# Substitutions in a minibinder against a YgiT-type zinc finger protein

The target is a bacterial YgiT-type zinc finger domain-containing protein.

Target sequence: MTDQEQCAFCGNTHLTAKTTRYLHQAQGEMLIVEHVPCIECDFCGEQYFDVQVLKQIEADHQAINEHRKQPARFVKVAVDEFRAA

Starting binder sequence: SEQVVDITRDGSYTLTNDDGRVVEATLSDDRLTARVPDHRVAMMLSPSGRRMVSPVAQRFELISPNTIAIDVDGNRVTAERRDGRFIVRLRRLN

All structures and binding effects here are computed predictions, and experiments might show something different.

1. What does tryptophan in place of the binder's Ala42 do? Result: Predicted binding is weaker, and the starting design remains the parent. Ala42, on strand 5, rests against target Phe9, whereas the variant cannot be placed reliably on the target. The large indole ring probably lacks room where a methyl group fits.

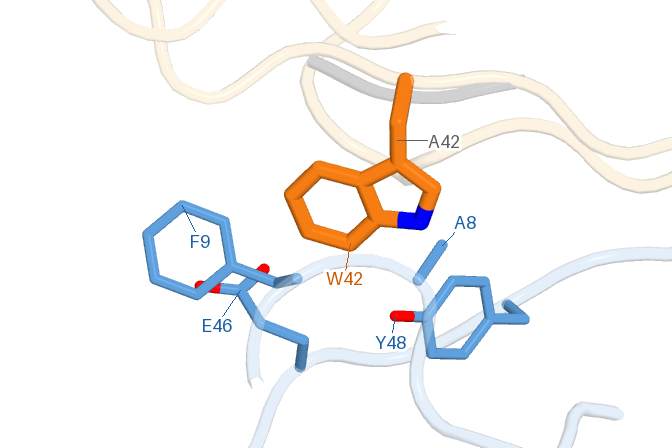
Tryptophan in place of Ala42 near target Phe9 and Tyr48, with the old side chain gray, the new one orange and target residues blue. Here and below, any dashes link polar atoms that lie close in one sampled model; the text counts only contacts that most of the models share.

2. How does the binder fare with tryptophan in place of Arg40, methionine in place of Val41, tyrosine in place of Arg50 and glutamate in place of Ile68? Result: It scores below the parent, which is kept. In the parent, Arg40 lies against target Phe9 and pairs with Glu46, Arg50 pairs with target Glu5 and Asp50, Ile68 meets target Val51, and Val41 grazes Phe9. The variant has no dependable pose. Lost salt bridges or a charge beside nonpolar Val51 could be responsible.

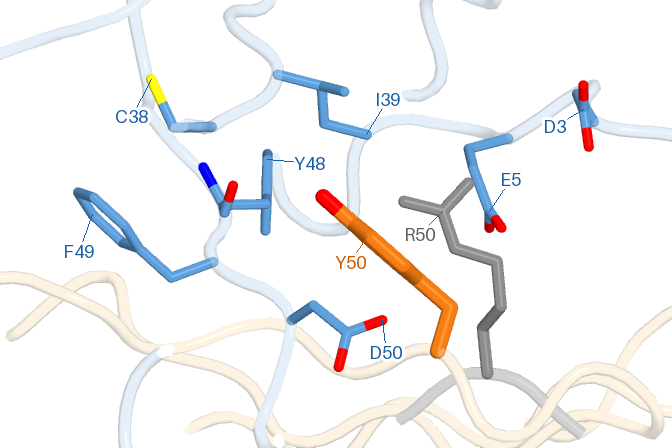
Tyrosine in place of Arg50, overlaid on the parent's pose near target Glu5 and Asp50.

3. What follows from glutamate in place of the binder's Arg31? Result: Predicted affinity is about the same, and the parent stays. Arg31, on strand 4, forms a salt bridge with target Glu5 and a hydrogen bond to the Gln4 backbone. Reversing the charge should sacrifice that bridge, but the variant's placement is too uncertain to explain the tolerance.

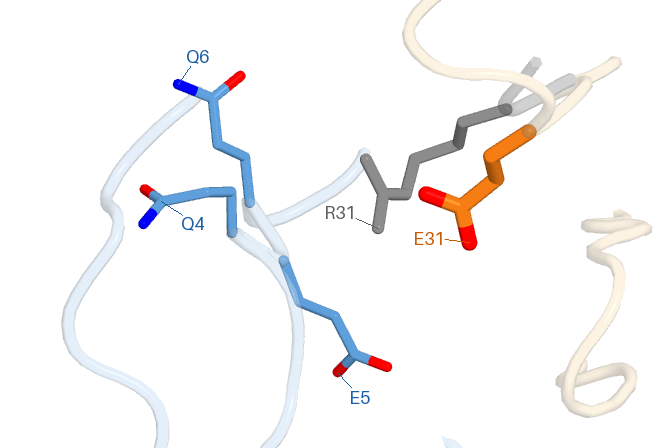
Glutamate in place of Arg31, beside target Gln4, Glu5 and Gln6.

4. What if the binder has arginine in place of Ser28, asparagine in place of Asp29, valine in place of Arg31 and serine in place of Val53? Result: Predicted affinity rises greatly, and this variant becomes the parent. Positions 28 and 29, formerly without steady contacts, now hydrogen-bond to target Gln6 and Gln4 respectively. Val31 leans on target Glu5, replacing the salt bridge. Position 53 exchanges a backbone hydrogen bond with target Phe49 for packing against Phe9, Glu46 and Tyr48, and the backbone bond to target Val51 passes from binder Arg51 to Arg50. This suggests that strand 6 slides along the target by one residue, though no single substitution can be credited.

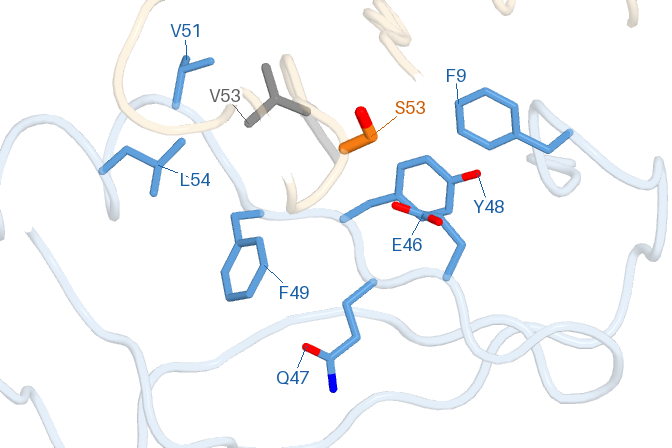
Serine in place of Val53, with target Phe9, Glu46, Tyr48 and Phe49.

5. How does tyrosine in place of the binder's Arg50 perform alone? Result: It scores about level with the parent and is not adopted. Both residues touch target Val51 and share a backbone hydrogen bond with it. Main-chain pairing needs no particular side chain, which may explain the tie.

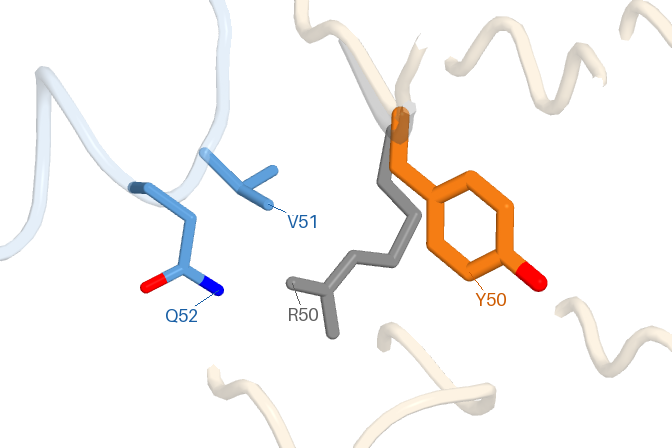
Tyrosine in place of Arg50, next to target Val51 and Gln52.

6. What happens to the binder with glutamate in place of Val31, proline in place of Arg35, alanine in place of Gly49 and alanine in place of Ser53? Result: It is predicted to bind far worse and is set aside. In the parent, Val31 touches target Glu5, Arg35 bonds to the target's Ala8 backbone, Gly49 skims target Asp50, and Ser53 sits among target Phe9, Glu46 and Tyr48. No trustworthy complex emerges for the variant. Proline, lacking a backbone NH, may disrupt strand 4, and glutamate may repel Glu5.

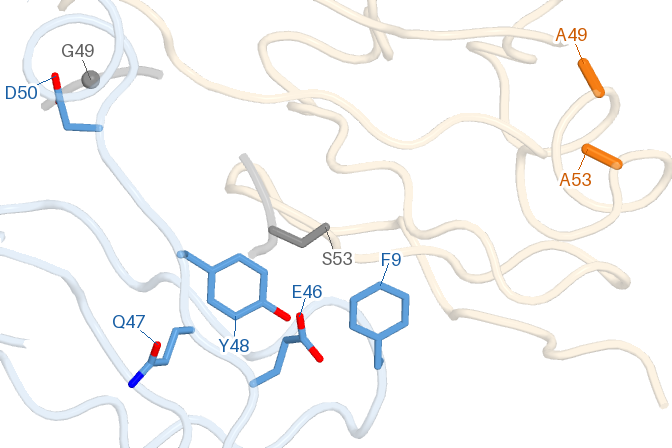
Alanines in place of Ser53 and Gly49, overlaid on the parent's pose near target Glu46, Tyr48 and Asp50.

7. What about a binder with asparagine in place of Gly49, leucine in place of Met52, aspartate in place of Ser54 and methionine in place of Gln58? Result: Predicted affinity falls steeply, so the parent stands. The parent's Met52 and Ser54 pair with the backbones of target Phe49 and Gln47, Gln58 contacts target His24 and Gln25, and Gly49 brushes target Asp50. Aspartate near target Glu46 could be repulsive, but without a reliable pose the cause stays open.

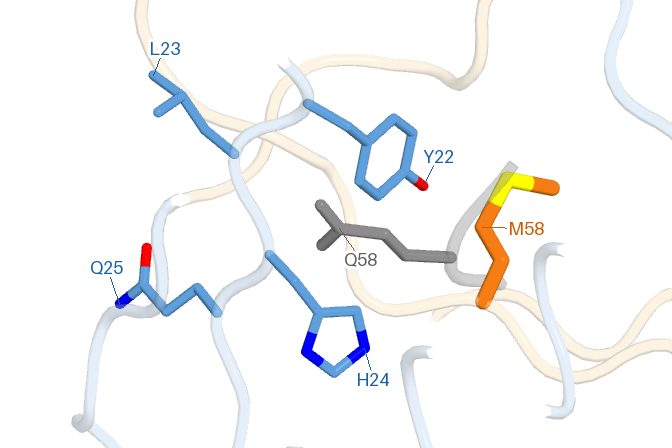
Methionine in place of Gln58, near target His24 and Gln25.

8. What is the effect of methionine in place of the binder's Ser54? Result: It is expected to enhance affinity and is carried forward. The loop serine makes backbone hydrogen bonds with target Glu46 and Gln47, while methionine only brushes target Leu54. Elsewhere, binder Arg35, Met44 and Met52 gain packing against target Phe9, Glu5 and Val51 respectively, as some other contacts lapse. The methionine's own contacts do not explain the gain, which may reflect a wider resettling.

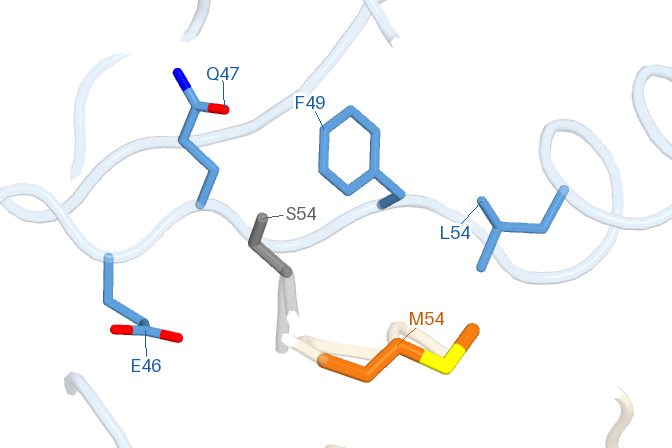
Methionine in place of Ser54, with target Glu46, Gln47, Phe49 and Leu54.

9. How does leucine in place of the binder's Val31 compare? Result: The variant is predicted to bind worse, so valine stays. Valine lies against target Asp3 and Glu5, whereas leucine meets Glu5 and Gln6. Binder Arg28 loses its hydrogen bond to Gln6, Ser46 its bond to Glu5, and Met44 its packing there. The longer side chain may nudge this target loop aside.

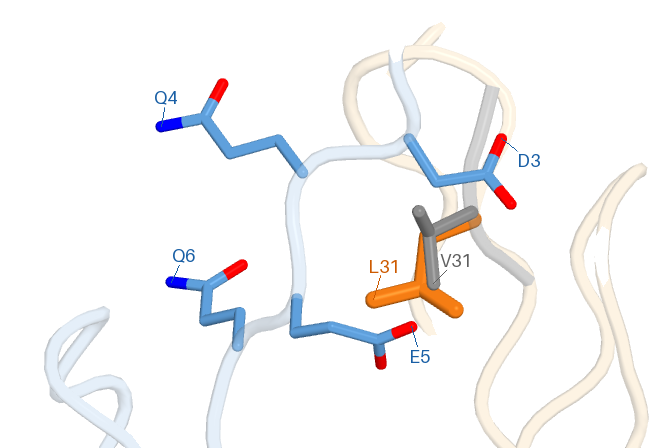
Leucine in place of Val31, beside target Asp3, Glu5 and Gln6.

10. What comes of giving the binder threonine in place of Arg28, glycine in place of Arg35, leucine in place of Arg50 and isoleucine in place of Phe60? Result: Predicted binding is much weaker, and none is kept. The parent's Arg28 bonds to target Gln6, Arg35 to the target backbone at Ala8 and Phe9, and Arg50 to target Val51, while Phe60 covers target Val51, Leu54 and Lys55. The variant's position is unresolved, but losing side-chain hydrogen bonds and a broad aromatic surface could both matter.

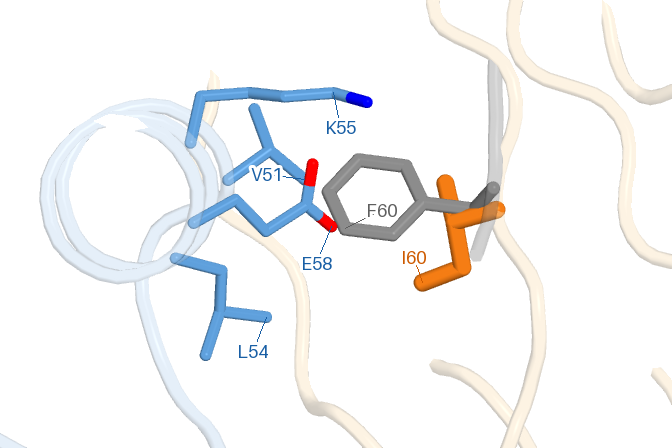
Isoleucine in place of Phe60, overlaid on the parent's pose near target Val51, Leu54 and Lys55.

11. Where does the binder rank with histidine in place of Arg28, isoleucine in place of Val31, glutamate in place of Arg50 and valine in place of Ser53? Result: It scores below the parent and is dropped. His28 lacks arginine's hydrogen bond to target Gln6. Val53 touches target Phe9 and Tyr48 but cannot make serine's hydrogen bonds to Glu46 and the Gln47 backbone. Ile31 trades target Asp3 for Gln4, and Glu50 keeps the contacts with target Val51. The missing polar bonds are a plausible cause, though none is isolated.

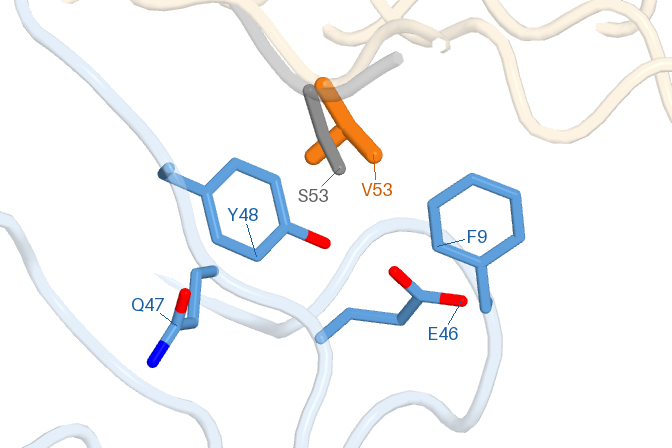
Valine in place of Ser53, among target Phe9, Glu46, Gln47 and Tyr48.

12. What does methionine in place of the binder's Arg51 do? Result: It is expected to reduce affinity, and arginine is retained. Both side chains lie across target Ile39, Tyr48 and Phe49. Methionine also reaches target Asp50 but forfeits the salt bridge with Glu5, suggesting that this site favors a charged, hydrogen-bonding tip on a long stem.

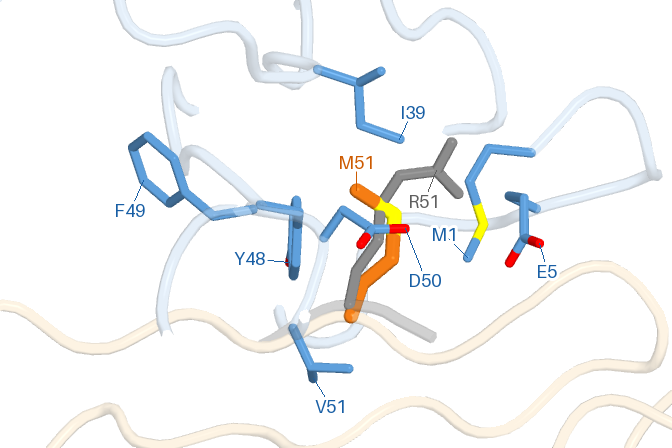
Methionine in place of Arg51, with target Glu5, Ile39, Tyr48 and Phe49.

13. How does isoleucine in place of the binder's Met44 fare? Result: Predicted binding is stronger, making this variant the parent. This strand 5 position keeps its contact with target Tyr48 and switches from Glu5 to Gln4. Binder Arg28 gains a salt bridge and Asn29 a hydrogen bond with Glu5, and Arg51 bonds to target Thr2, although Arg35 and Ser46 give up bonds to target Phe9 and Glu5. The compact, branched side chain may let the target's N-terminal loop settle more favorably.

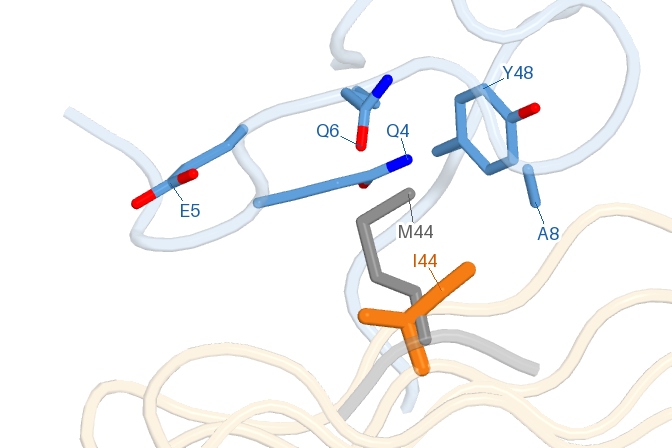
Isoleucine in place of Met44, near target Gln4, Glu5 and Tyr48.

14. What happens with tyrosine in place of the binder's Val41? Result: Predicted affinity falls, and valine remains. Either residue makes only glancing contact with target Phe9, so the contacts do not explain the loss.

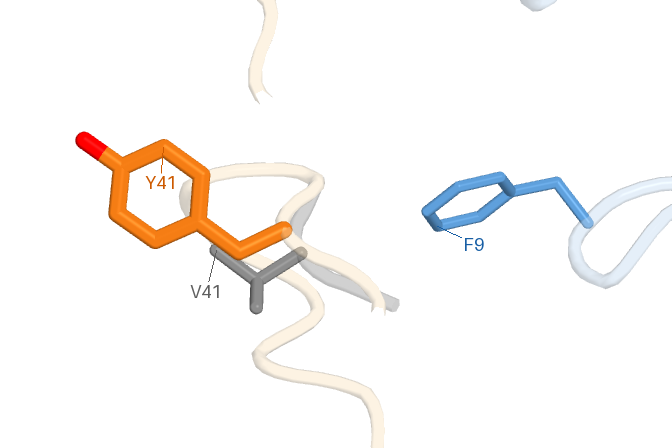
Tyrosine in place of Val41, near target Phe9.

15. What about serine in place of the binder's Ala42? Result: The variant is predicted to bind worse, and alanine is kept. Both residues touch target Phe9, but a hydroxyl may be poorly satisfied against that ring. Together with the tryptophan variant, this points to a small, nonpolar site.

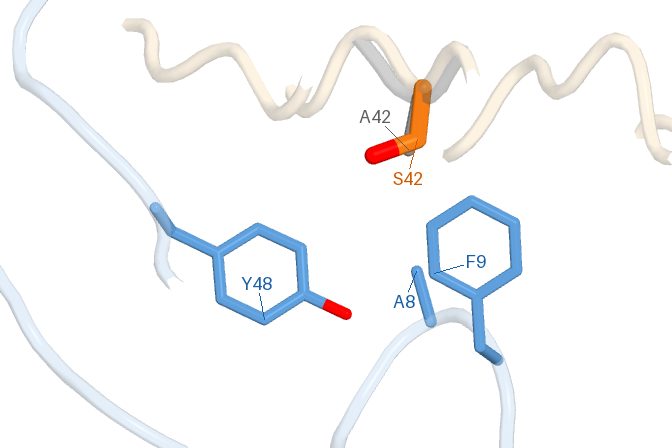
Serine in place of Ala42, with target Ala8, Phe9 and Tyr48.

16. What follows from tyrosine in place of the binder's Pro47? Result: Predicted binding is essentially unchanged, and the parent stays. The loop proline rests on target Asp3, while tyrosine finds no steady partner. Hydrogen bonds from the binder's Ser48 backbone to Asp3 and from Arg28 to target Gln6 also disappear, so these contacts may be dispensable here.

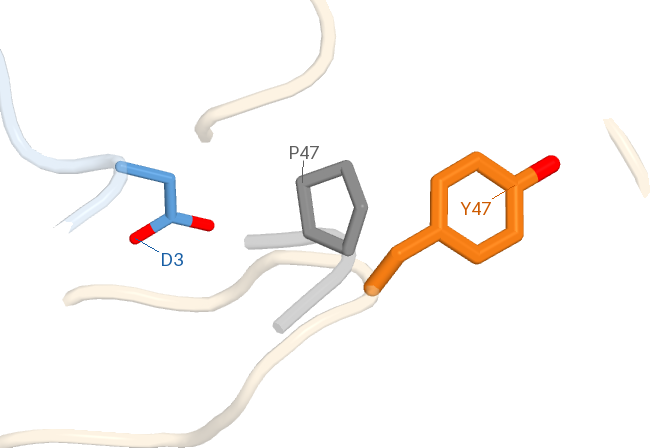
Tyrosine in place of Pro47, near target Asp3.

The best design is variant 13, which carries Arg28, Asn29, Val31, Ile44, Ser53 and Met54 and is predicted to bind far better than the start, in a confidently modelled complex.

Final binder sequence: SEQVVDITRDGSYTLTNDDGRVVEATLRNDVLTARVPDHRVAMILSPSGRRMSMPVAQRFELISPNTIAIDVDGNRVTAERRDGRFIVRLRRLN

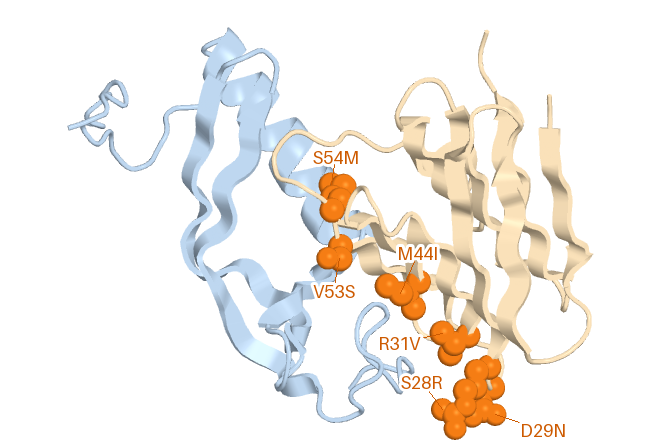
The whole final complex, with the target pale blue, the binder pale orange and side chains that differ from the start as orange spheres.

The predictions favor a binder whose strand 6 pairs with the target backbone, position 50 with Val51 and position 52 with Phe49. Position 50 accepts arginine or tyrosine, while position 51 prefers arginine to methionine across target Ile39, Tyr48 and Phe49. A small hydroxyl at binder position 53 appears to suit target Glu46 and Gln47, and methionine outperforms serine at 54 despite little direct contact.

Target Phe9 is best met by a small, nonpolar residue at binder position 42, alongside Arg40, which also pairs with target Glu46. Binder Phe60 and Leu62 supply hydrophobic cover for the target helix around Val51. Facing the target's acidic N-terminal loop, the favored design combines hydrogen-bond donors at 28, 29 and 35 with compact Val31 and Ile44. The predictions argue against bulk or polarity at 42, leucine at 31 and tyrosine at 41. Proline or glycine at 35 and a smaller residue at 60 also merit caution, although that evidence comes only from combined substitutions.